# A nanobody against ribosome-binding factor A

The nanobody covers a stretch of β-strands on ribosome-binding factor A from Chrysiogenaceae, along with the neighbouring loops and the edge of a helix. This surface mixes leucines and valines with polar asparagines and glutamines.

Target sequence: MSIRTEKVNSLVLQTLSQIIQKEIPLDYGLVNVNSVQTSGDLSMAKVYYGVLGSEDQVAMAIDYIDQHSRSLQHLLNQQLRHMKTVPKLRFIFDQGSEHSVRIARILDELKNKEED

Starting nanobody: QVQLQESGGGLVQAGGSLRLSCAASGRTSSLYDAGWFRQAPGKEREFVAAIRSSGGSTNYADSVKGRFTISRDNAKNTVYLQMNSLKPEDTAVYYCAAVMPYSDGRQKNYWGQGTQVTVSS

Every structure and binding outcome here is computed, and none is measured. Residues are numbered sequentially along each chain, not by an antibody scheme. All mutations are in the binder, and each variant is built on the running best and compared with it.

At the start, the binder's CDR2 loop gathers around target L26, while CDR3 and the framework meet target L52.

## The target's strands

Q: If S57W and Q107T were the only differences from the starting design, would predicted binding stay the same?

A: No, it would decrease. In CDR2, tryptophan only grazes target L26, as serine does, so its bulk adds little. In CDR3, Q107 brushes target N32, V33 and N34, and the shorter threonine no longer reaches N32. Binder F37 gains packing on target L52, and these small changes do not clearly explain the decline.

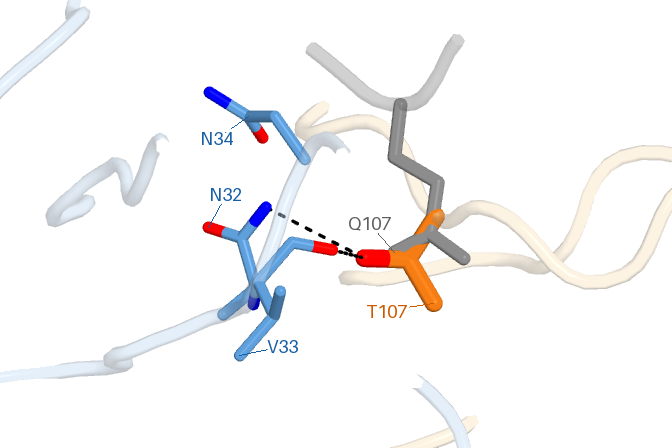
Q107T beside target N32, V33 and N34, with the old side chain gray, the new one orange and target residues blue. In every panel, a dashed line is a polar contact in that particular model; the discussion ignores those that don't recur across predictions.

Q: How do A34M and N109Y alter recognition of the target?

A: Predicted recognition worsens. In CDR3, N109 packs against target L52. Tyrosine keeps that contact, packs against target N32, and hydrogen-bonds to N32 and the V51 backbone. In CDR1, methionine skims target L30 just as alanine does. The interface looks richer, so the contacts leave the loss unexplained.

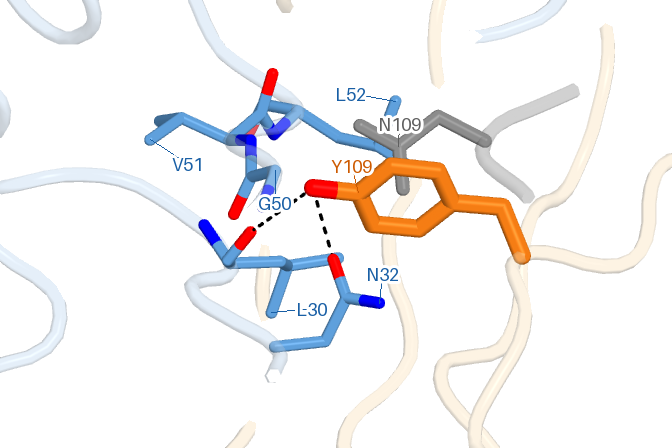
N109Y with target L30, N32, G50, V51 and L52.

Q: Suppose Q107L and N109F go in. What happens to binding?

A: Predicted binding increases, and this becomes the running best. Where asparagine meets only target L52, phenylalanine spreads across L30, N32, G50, V51 and L52. A nonpolar ring plausibly suits this largely hydrophobic patch. Position 107 goes from light touches to a hydrogen bond between its backbone and target N32, so either mutation may contribute.

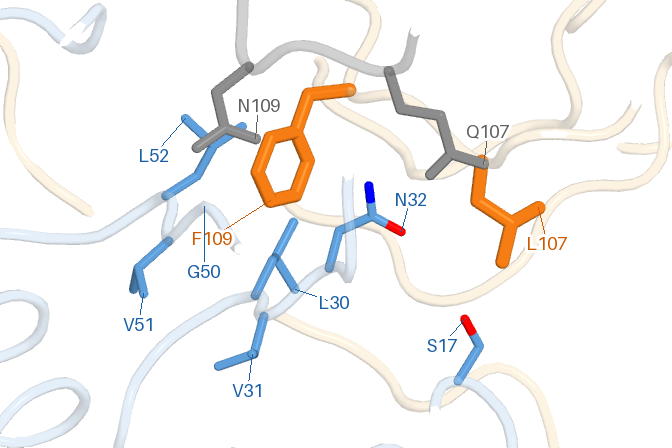
N109F and Q107L with target S17, L30, N32 and L52.

## The target's loop and helix

Q: Would you keep or drop a variant with I51F and N59S?

A: Drop it; predicted binding suffers. Both positions lie in CDR2. I51 grazes target L26, whereas phenylalanine finds no lasting contact. Serine at 59 still packs against L26, as asparagine does, though a smaller side chain may cover it less well.

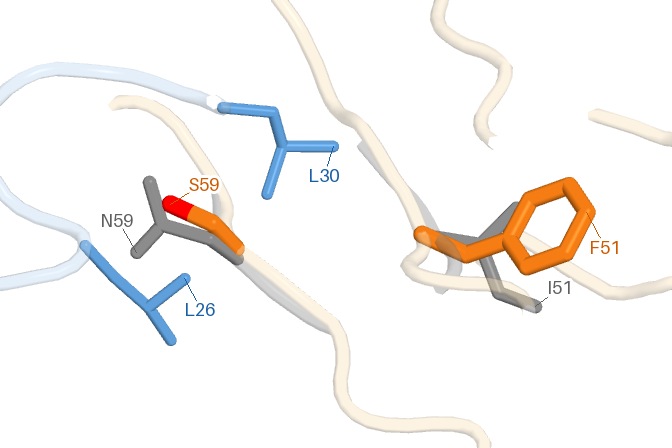
N59S and I51F near target L26 and L30, with the old binder overlaid on the new pose.

Q: With Y32L and Y102E as the only changes, would binding hold steady?

A: No, it is predicted to fall. Leucine in CDR1 loses tyrosine's faint contact with target Q21, and CDR3 position 102 has no stable contact either way. Elsewhere, binder E44 loses its salt bridge to target R102, binder L107 loses its hydrogen bond to target N32, and binder A50 slides from target L26 to L30. The cost may therefore be indirect.

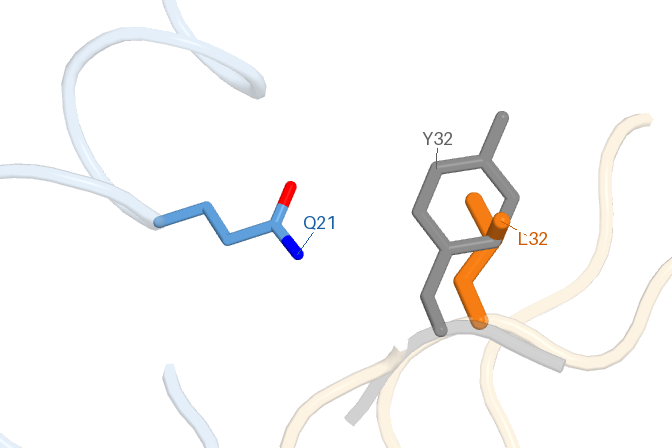
Y32L beside target Q21.

## Around target L30 and N32

Q: What do D33L and F109R do to recognition?

A: Predicted recognition worsens sharply, and the model cannot place the binder reliably. In the running best, D33 in CDR1 lightly touches target Q21, L26 and L30, and F109 covers the hydrophobic patch. Arginine would bring a charge onto that patch, a likely cost, though removing the aspartate may matter too.

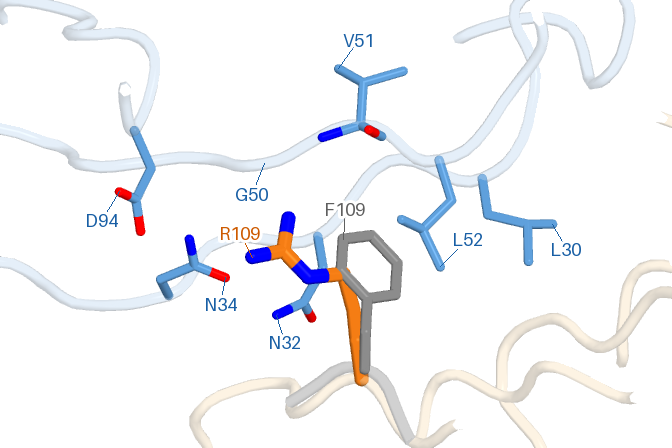
F109R near target L30, N32 and L52, with the variant overlaid on the earlier pose.

Q: Say D33E and F109Y are introduced. How does binding respond?

A: Predicted binding drops steeply, with no dependable pose. Both changes are conservative: glutamate lengthens the acid near target Q21, and tyrosine adds a hydroxyl to the ring on target L30 and L52. Both variants with tyrosine at 109 lose, hinting that the hydroxyl fits poorly, but each carries a second mutation.

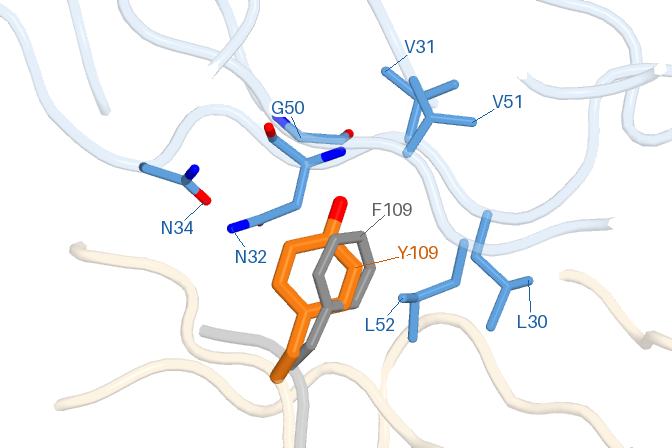
F109Y near target L30, N32 and L52, with the variant overlaid on the earlier pose.

Q: Is a variant with A34Y and L107T one to keep or drop?

A: Drop it; predicted binding suffers badly and the binder shifts position. Tyrosine, like alanine, only skims target L30. Threonine trades the backbone hydrogen bond to target N32 for a hydrogen bond to N34 and packing on N34 and D94. Binder D33 and V99 now pack against target L30 while binder F109 loses it, suggesting that the new contacts come with a poorer fit.

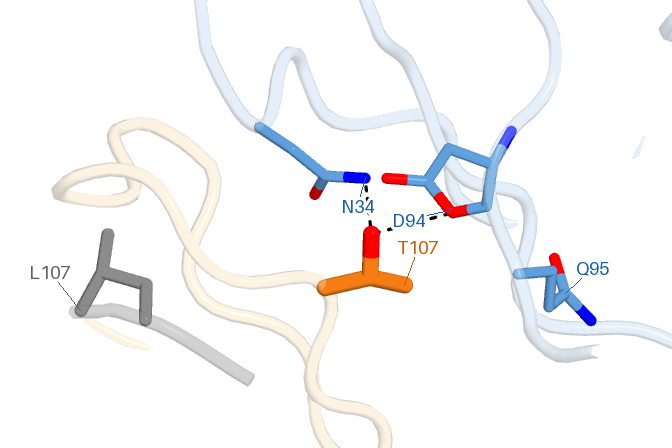
L107T with target N34, D94 and Q95, with the old binder overlaid on the new pose.

Q: If only Y32F and G35A changed, would binding be the same?

A: No, it is predicted to fall a long way, and no trustworthy pose emerges. In CDR1, Y32 brushes target Q21 and G35 brushes target L30. Such light contacts do not explain so large a loss. Alanine may crowd a spot that only glycine fits, but this variant cannot isolate that effect.

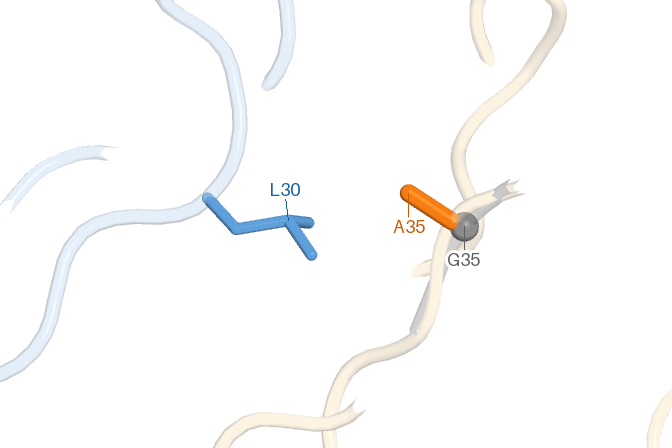
G35A near target L30, with the variant overlaid on the earlier pose.

## The target's helix and nearby strands

Q: How is recognition affected by R52W and R106Q?

A: Predicted recognition is much worse, with no convincing placement. Binder R52 in CDR2 hydrogen-bonds to the backbone of target Q21 and I24 and packs against Q21 and L26. Tryptophan is rigid and has fewer hydrogen-bond donors, so it probably cannot do the same job. Glutamine also shortens the CDR3 side chain that rests on target L13.

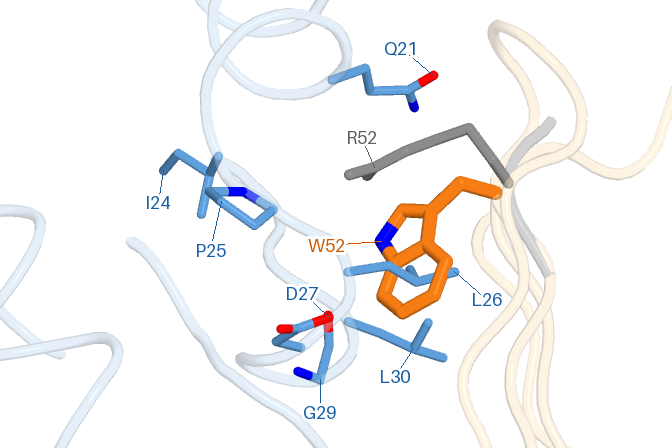
R52W near target Q21, I24 and L26, with the variant overlaid on the earlier pose.

Q: What happens to binding if A34Y and L107R go in?

A: Predicted binding decreases greatly, and the pose becomes uncertain. Tyrosine replaces a small residue at the edge of target L30, and arginine puts a long, charged side chain where L107's backbone bonds to target N32. Both A34Y variants fare very poorly and A34M also loses, so binder position 34 may lack room, though it never changes alone.

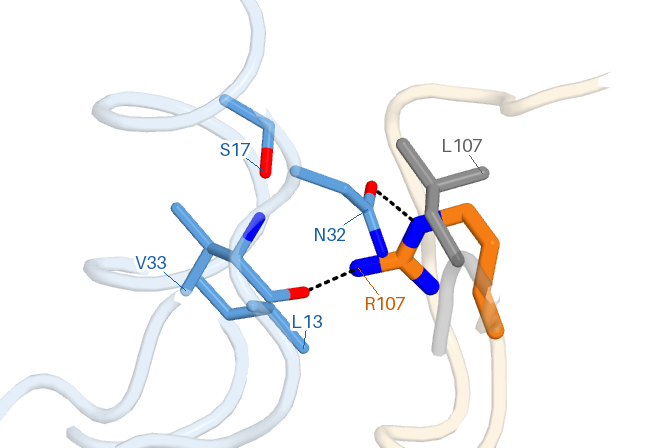
L107R with target L13, S17, N32 and V33.

Q: Would you keep Y32L with S53L, or drop the pair?

A: Keep it; predicted binding improves, making this the running best. Binder L32 packs against target Q21, which tyrosine only brushes. Leucine at CDR2 position 53 gives up serine's hydrogen bond to Q21, but binder D33 now makes one and also packs against target L30. Binder L107 gains packing on target S17. Since Y32L loses when paired with Y102E, its value appears to depend on context.

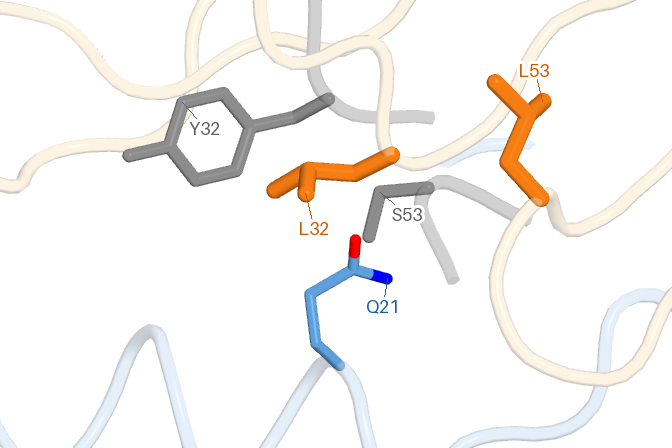
Y32L and S53L beside target Q21.

Q: If Y102E and K108E were the only differences from the running best, would binding stay level?

A: No, it is predicted to rise, and both CDR3 mutations carry forward. Position 102 still makes no lasting contact, and glutamate at 108 grazes target N34 as well as the N32 that lysine brushes. Binder R106 gains packing on target N34, while binder F47 leaves target S54. The loop becomes more negative, but the contacts offer no clear explanation for the gain.

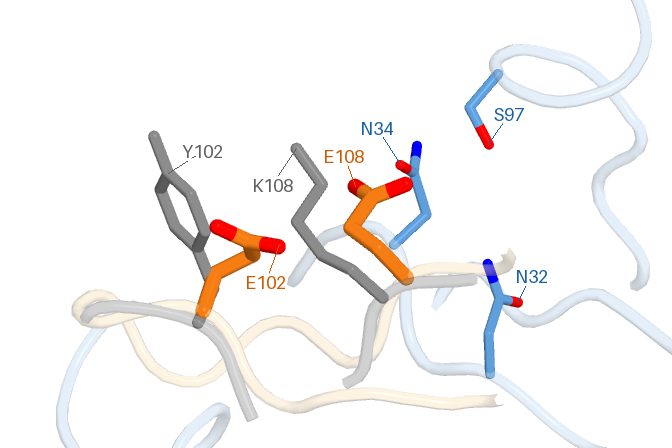
K108E and Y102E with target N32, N34 and S97.

Q: How do A98L and S103Y change recognition?

A: Predicted recognition worsens. In CDR3, leucine loses alanine's slight contact with target L30, and tyrosine only grazes target Q14, as serine does. Binder D33 also stops packing against target L26. The larger side chains gain no packing and may nudge the loops out of place.

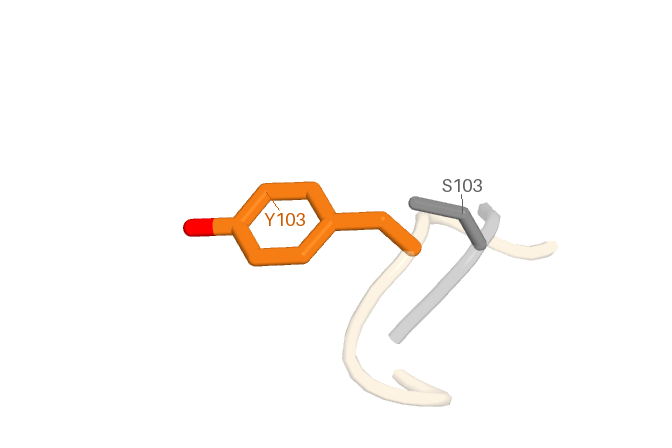
S103Y, with no target residue close enough to be drawn.

## The patch around target L52

Q: Suppose R52K and F109N are made. Where does binding go?

A: Predicted binding decreases. Lysine keeps arginine's hydrogen bonds to the target backbone and its packing on L26, but stops packing against Q21. Asparagine hydrogen-bonds to target N32 and packs against N32 and L52, leaving behind the ring's contacts with L30, V31, G50 and V51. Binder L107 also loses its bond to target N32. Reduced hydrophobic coverage is a likely cause.

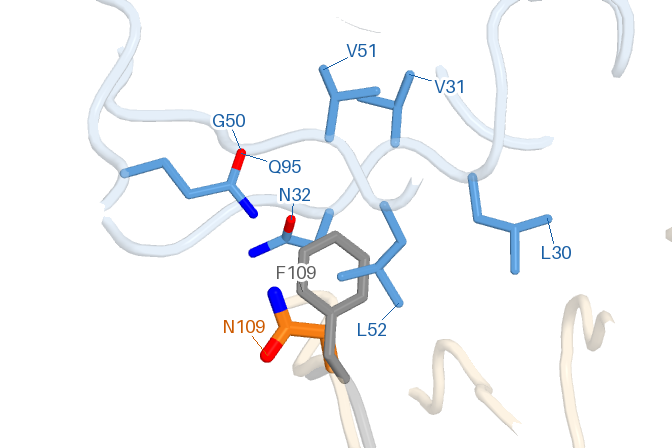
F109N with target L30, V31, N32, G50, V51 and L52.

Q: Would you keep or drop A98F with F109E?

A: Drop it; predicted binding suffers severely, with no reliable pose. A bulky ring replaces the alanine beside target L30, and an acid replaces the ring spanning target L30 and L52. Burying a carboxylate against leucines is generally costly, and crowding at binder position 98 may add to the loss.

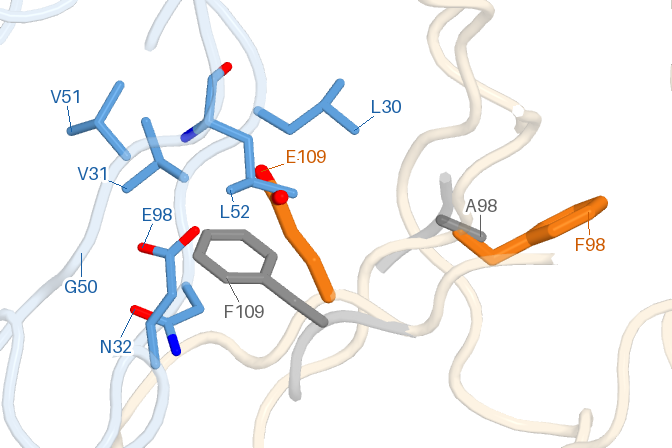
F109E and A98F near target L30, L52 and E98, with the variant overlaid on the earlier pose.

Q: If D33T and F109E were the only changes, would binding be preserved?

A: No, it is predicted to fall sharply, and the binder's placement is again uncertain. Threonine replaces the aspartate that hydrogen-bonds to target Q21 and packs against L26. F109E fares very poorly with two different partners, which points to charge on the hydrophobic patch without clearing either partner.

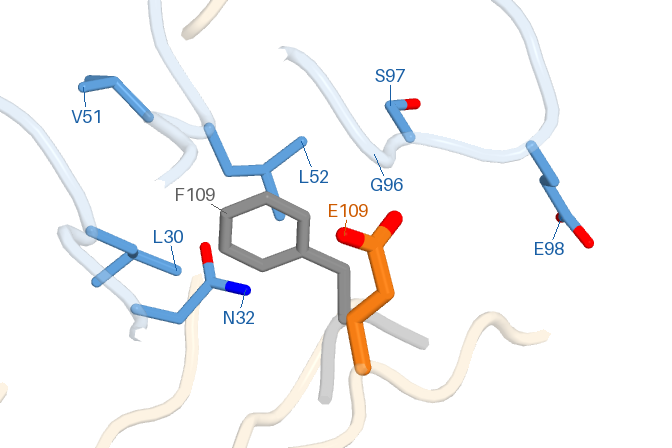
F109E with target L30, N32, L52 and E98.

## The whole interface

The best design carries Y32L, S53L, Y102E, Q107L, K108E and N109F. It is predicted to bind far better than the start, with a confidently modelled interface.

Final nanobody: QVQLQESGGGLVQAGGSLRLSCAASGRTSSLLDAGWFRQAPGKEREFVAAIRLSGGSTNYADSVKGRFTISRDNAKNTVYLQMNSLKPEDTAVYYCAAVMPESDGRLEFYWGQGTQVTVSS

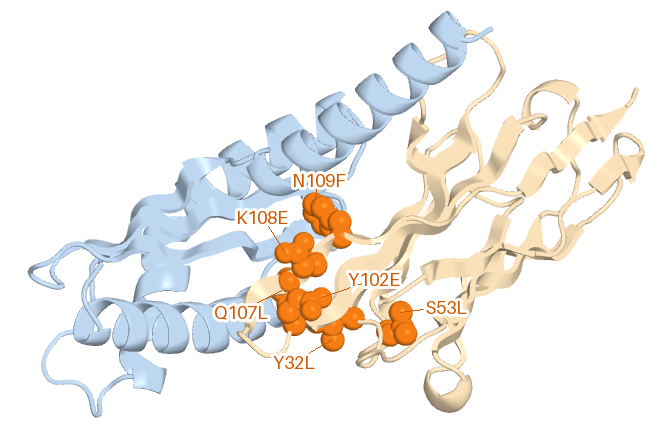
The final complex, with the target pale blue, the binder pale orange and the side chains that differ from the start as orange spheres.

Mutations always come in pairs here, so preferences at single positions are inferences. On the strands, the predictions favor a nonpolar ring, binder F109, over the patch formed by target L30, V31, N32, G50, V51 and L52. Binder V99 adds packing on L30, and framework F37 and W111 add packing on L52. Leucine is favored at binder 107, where it packs against target S17 and N32 while its backbone hydrogen-bonds to N32 and V33. Next to it, the long R106 rests on target L13 and N34.

At the helix and loop, the predictions favor a long hydrogen-bond donor, binder R52, reaching the backbone of target Q21 and I24. Binder L32 packs against Q21, the short acid D33 hydrogen-bonds to it, and binder A50 and N59 help cover target L26.

The predictions disfavor charged or polar replacements for binder F109, threonine or arginine at 107, replacements for D33 or R52, and added bulk at binder 34, 35 and 98.